Student: What surface does this antibody Fv cover on its target, a DUF222 domain-containing protein from Rathayibacter?

Target: MGTIDACRLLADRVEALAASDPPPRALIRAVARDIAGIRGGFLGPLDLLSGGRNRIRGRGFAEPYDDDTRGQARHFAGVAGATLHLGGPLAHLLLRTVGGDAAGSADDRLTRRAVEWSRLLRRGRLPVGDAGEWIRREICDCG

Starting Fv: VH: QVQLQQSGAELVKPGASVKLSCKASGYIFEDANMYWVKQRPGQGLEWIGEIDPENGVTNFNEKFKSKATLTVDKSSSTAYMQLSSLTSEDSAVYYCTRGRRMGYWGQGTLVTVSA VL: DIQMTQSPASLSVSVGETVTITCRASENIGIKLAWYQQKQGKSPQLLVYAANILGDGVPSRFSGSGSGTQYSLKINSLQSEDFGSYYCQHYYSSPLTFGGGTKLEIK

Tutor: Mostly loops, including a charged stretch from Arg57 to Arg70, plus a few helical residues. Binder residues carry H: or L: for the heavy or light chain, numbered sequentially along each; target residues have no prefix. All structures and outcomes here are computed, not measured. Each round is compared with the reference, the best design so far.

Student: What happens with H:Ala32 to Glu and H:Asn33 to Tyr together?

Tutor: Predicted binding is greatly reduced. H:Ala32 rests against Thr69 and H:Asn33 hydrogen-bonds to Arg70, but the variant cannot be placed reliably on the target. The larger side chains may not fit, though neither can be blamed individually.

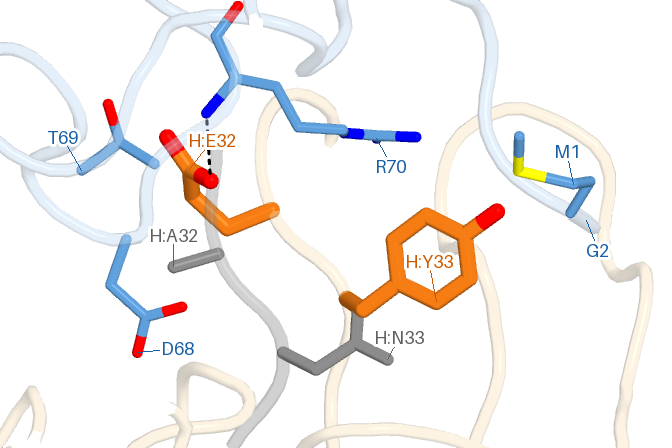
H:Ala32 to Glu and H:Asn33 to Tyr near target Asp68, Thr69 and Arg70, with old side chains gray, new ones orange and target residues blue. Only one of the repeated predictions is pictured each time, with dashes for its possible hydrogen bonds; the text goes by what most predictions agree on, which may be fewer bonds.

Student: And L:Ala50 to Gly, in CDR-L2?

Tutor: Predicted binding is improved, and this becomes the reference. Alanine leans on Glu63, while glycine only grazes it. Elsewhere, L:Tyr91 gains a hydrogen bond to Glu63, and salt bridges form from L:Lys32 to Asp141 and H:Arg100 to Asp66. Removing the methyl may let the acidic patch settle closer.

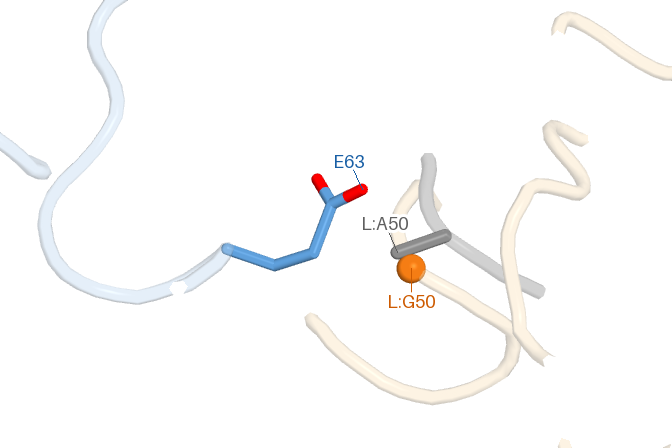
L:Ala50 to Gly beside target Glu63.

Student: What about L:Lys32 to Gly, in CDR-L1?

Tutor: It scores below the reference. Lysine bridges to Glu63 and Asp141, and glycine keeps no lasting contact. L:Tyr49 switches its hydrogen bond from Arg109 to Glu63, and H:Arg100 loses Asp66. A positive charge between those acids seems to steady the wider interface.

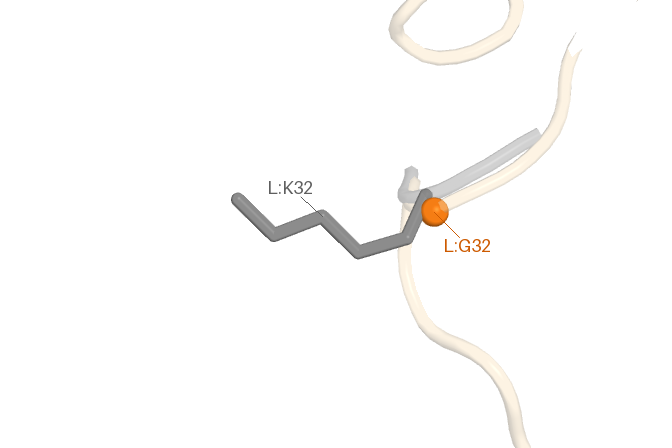
L:Lys32 to Gly, with the old binder overlaid on the new pose and no target residue near enough to draw.

Student: How does H:Asn33 to Asp fare, in CDR-H1?

Tutor: It scores above the reference and is kept. The hydrogen bond to Arg70 becomes a salt bridge. Aspartate adds a complementary charge at almost the same size, which apparently outweighs the loss of a bridge between H:Glu54 and Arg57.

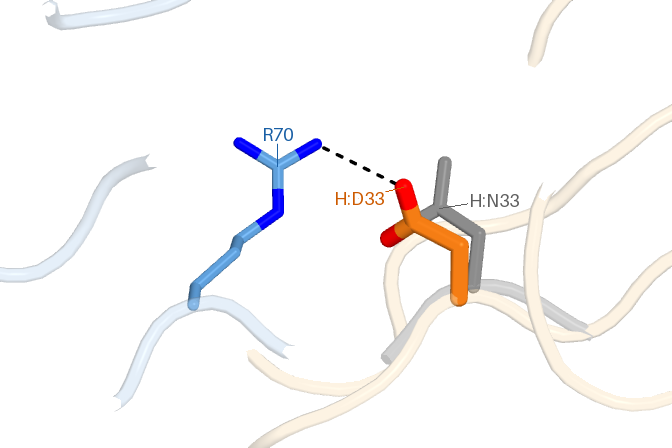
H:Asn33 to Asp beside target Arg70.

Student: What does H:Gly99 to His do in CDR-H3?

Tutor: Predicted binding is sharply reduced. Glycine just brushes Asp68, whereas histidine presses against it. The added contact does not explain the drop; perhaps the loop needs glycine's small size or backbone freedom.

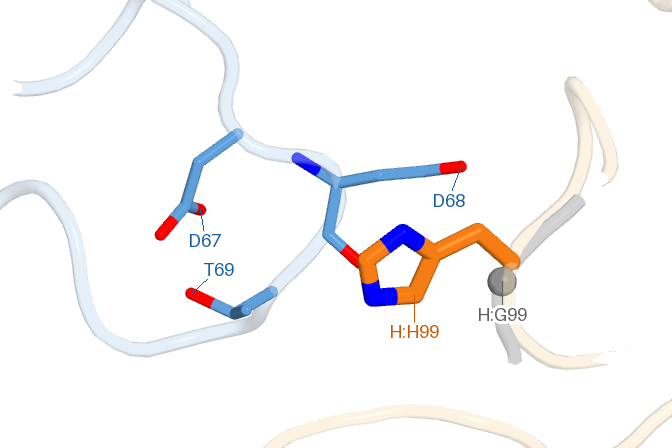
H:Gly99 to His near target Asp67, Asp68 and Thr69.

Student: And H:Val57 to Leu, in CDR-H2?

Tutor: Predicted binding is essentially unchanged, so valine stays. It lies against Met1, and leucine does not maintain that contact, which suggests it contributes little.

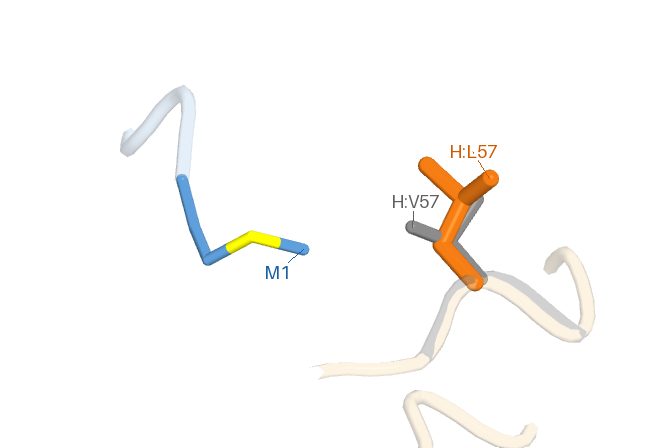
H:Val57 to Leu near target Met1.

Student: What comes of H:Ile28 to Gln, in CDR-H1?

Tutor: It scores about level with the reference, which stands. Both side chains only skim Arg74, so hydrophobic versus polar seems to matter little here.

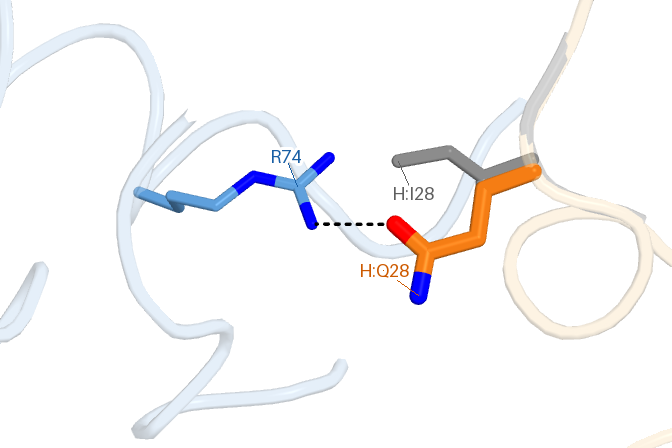
H:Ile28 to Gln beside target Arg74.

Student: How about H:Arg100 to Tyr, in CDR-H3?

Tutor: Predicted binding is reduced. Arginine forms salt bridges with Asp66 and Asp68, despite the like charge of Arg59 nearby. Tyrosine keeps the backbone hydrogen bond to Asp68, hydrogen-bonds to Asp66 and nestles against Met1, Arg59 and Asp68. That neutral fit apparently cannot replace the charge pairing.

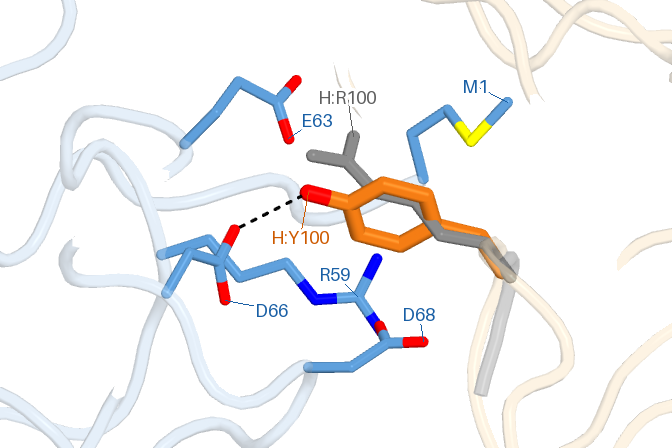
H:Arg100 to Tyr among target Met1, Arg59, Glu63, Asp66 and Asp68.

Student: And L:Tyr91 to Lys, in CDR-L3?

Tutor: That swap scores below the reference. Tyrosine lies against Glu63 and hydrogen-bonds to it, while lysine finds no stable partner. L:Tyr49 picks up Glu63, but the bridges from L:Lys32 to Glu63 and H:Arg100 to Asp66 disappear. The ring probably positions Glu63 in a way a flexible cation cannot.

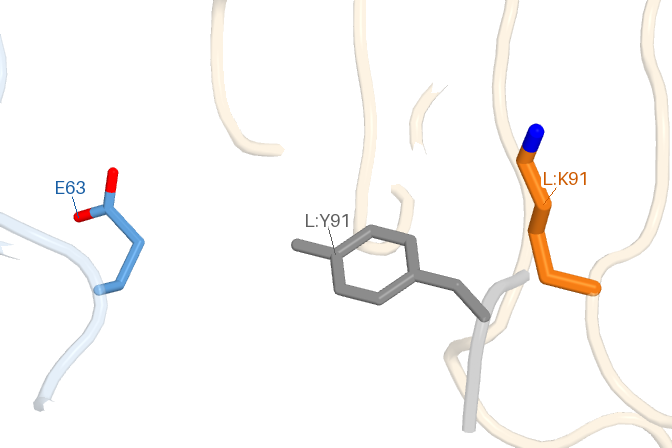
L:Tyr91 to Lys near target Glu63.

Student: What about pairing H:Asp52 to Tyr, in CDR-H2, with L:Ile53 to Leu, in CDR-L2?

Tutor: Predicted binding is improved, and both swaps carry forward. H:Asp52 bridges to Arg57 and Arg70; tyrosine instead lies along Arg70, while H:Asp31 gains a bridge to Arg57. Leucine touches Glu63 and Pro64 just as isoleucine does. Aromatic rings often sit well against arginine, but this round cannot divide the credit.

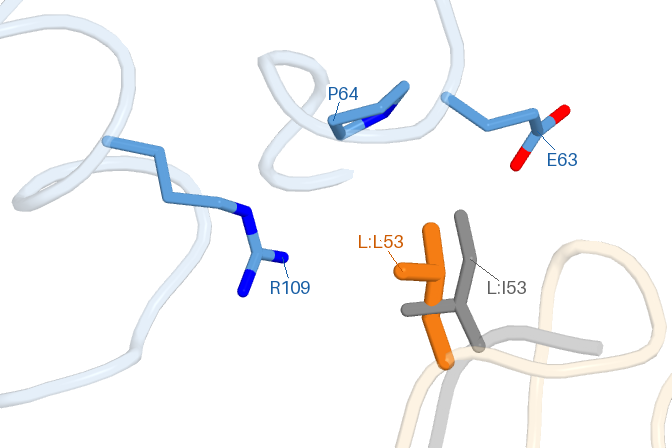
L:Ile53 to Leu near target Glu63, Pro64 and Arg109.

Student: What happens with H:Arg100 to Glu?

Tutor: Predicted binding is reduced. In the current reference, this arginine bridges to Glu63 and Asp66. Glutamate bridges to Arg59 instead and keeps the backbone bond to Asp68, but puts its negative charge close to that acid. Taken with the tyrosine result, this suggests the neighboring acids matter more than Arg59.

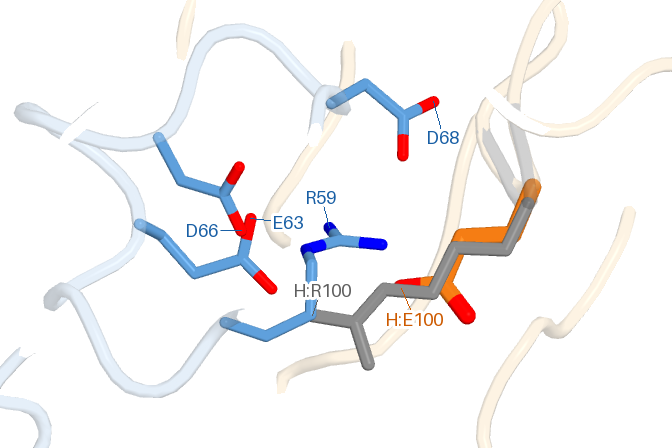
H:Arg100 to Glu among target Arg59, Glu63, Asp66 and Asp68.

Student: And H:Met102 to Ser, in CDR-H3?

Tutor: This scores above the reference and replaces it. Either residue makes only glancing contact with Asp68, but H:Tyr52 gains a hydrogen bond to Arg57. The local contacts do not explain the improvement, so the effect may be indirect, through loop shape.

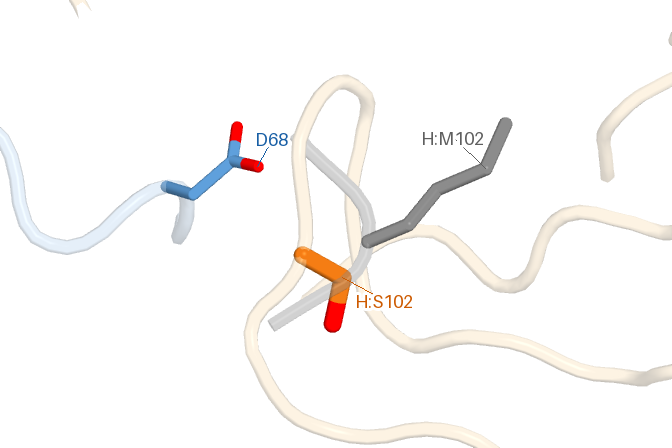
H:Met102 to Ser near target Asp68.

Student: How do H:Asp33 to Glu and H:Gly99 to Ile do together?

Tutor: They score far below the reference. Glutamate keeps aspartate's bridges to Arg59 and Arg70, and isoleucine, like glycine, hardly meets Asp68. H:Arg100 and H:Arg101 press closer to the acids, yet the H:Arg100 bridge to Asp66 goes, as do hydrogen bonds to Arg57 from H:Tyr52 and the H:Glu30 backbone. The histidine result makes bulk at H:99 a suspect, but the longer acid could contribute too.

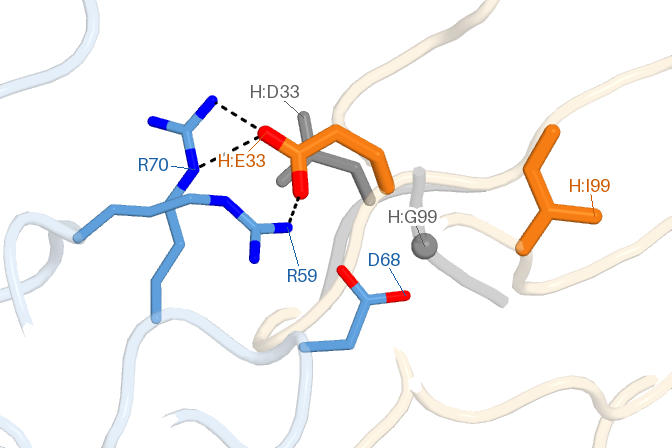
H:Asp33 to Glu and H:Gly99 to Ile near target Arg59, Asp68 and Arg70.

Student: What about H:Tyr52 to Glu with L:Tyr49 to Asn, a framework position?

Tutor: Predicted binding is reduced. Glutamate still lies along Arg70 and adds a salt bridge to it, but loses tyrosine's hydrogen bond to Arg57. L:Asn49 bonds to Glu63 instead of Arg109, and the L:Gly50 backbone also bonds to Glu63. The new bonds apparently do not compensate, though either swap could be responsible.

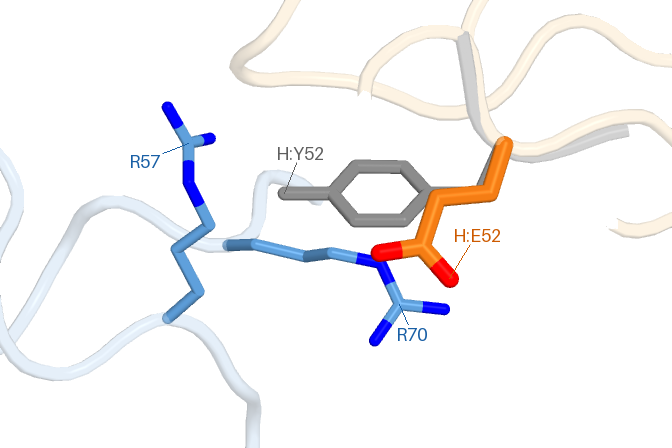
H:Tyr52 to Glu beside target Arg57 and Arg70.

Student: And L:Ser94 to Gly, in CDR-L3?

Tutor: Predicted binding is about the same, so serine remains. Its faint contact with Met1 vanishes with glycine, again suggesting that Met1 is peripheral.

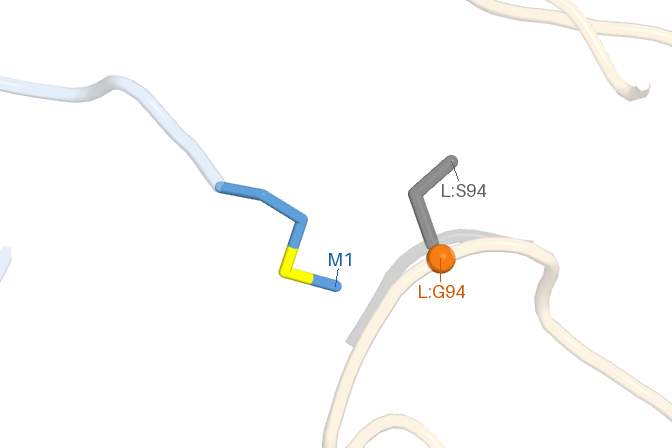
L:Ser94 to Gly near target Met1.

Student: What does H:Arg98 to Gly do, in CDR-H3?

Tutor: It scores below the reference. Arginine hydrogen-bonds to the backbone of Asp67, whereas glycine merely grazes Asp68. The long side chain probably helps fasten CDR-H3 to the target loop.

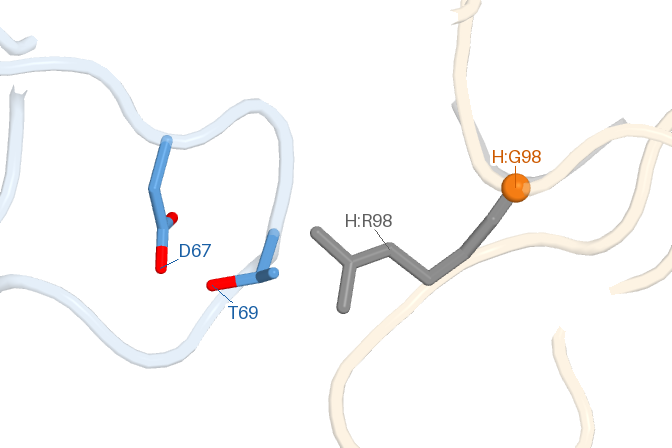
H:Arg98 to Gly near target Asp67 and Thr69.

Student: Which design comes out best overall?

Tutor: The one carrying L:Ala50 to Gly, H:Asn33 to Asp, H:Asp52 to Tyr, L:Ile53 to Leu and H:Met102 to Ser. Its predicted binding is greatly improved over the start, and its interface is modelled with confidence.

Final Fv: VH: QVQLQQSGAELVKPGASVKLSCKASGYIFEDADMYWVKQRPGQGLEWIGEIYPENGVTNFNEKFKSKATLTVDKSSSTAYMQLSSLTSEDSAVYYCTRGRRSGYWGQGTLVTVSA VL: DIQMTQSPASLSVSVGETVTITCRASENIGIKLAWYQQKQGKSPQLLVYGANLLGDGVPSRFSGSGSGTQYSLKINSLQSEDFGSYYCQHYYSSPLTFGGGTKLEIK

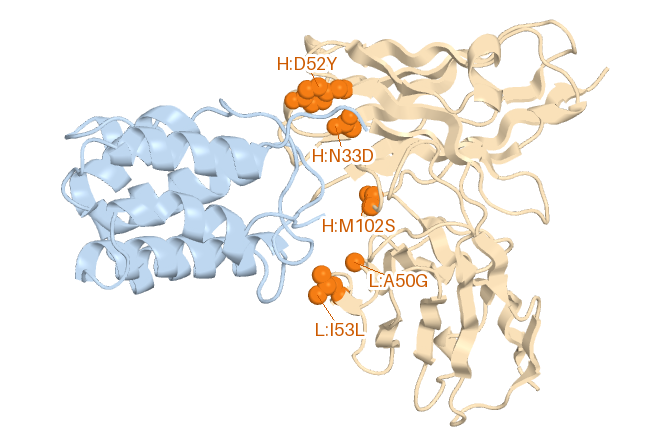
The whole final complex, with the target pale blue, the binder pale orange and side chains that differ from the start as orange spheres.

Student: So what does this target want from a binder?

Tutor: The predictions favor matching each side of its charged surface. The acids Glu63, Asp66, Asp68 and Asp141 are met by positive side chains: H:Arg100, L:Lys32 and the untested H:Arg101. H:Arg98 holds the Asp67 backbone, and L:Tyr91 supplies a ring and hydroxyl for Glu63. The arginines at 57, 59, 70 and 74 are met by short acids, H:Asp33 and the untested H:Asp31. H:Tyr52, L:Leu53 and L:Tyr49 appear in the best design, but are only ever swapped as part of a pair.

The predictions also favor small residues at L:50, H:99 and H:102, while H:28, H:57 and L:94 tolerate the swaps tried. They argue against bulk at H:99, enlarging H:32 and H:33 together, and removing the positive charge at H:98, H:100 or L:32. Opposite charge alone is not enough, as lysine at L:91 shows: the side chain also has to reach its partner without disturbing its neighbors.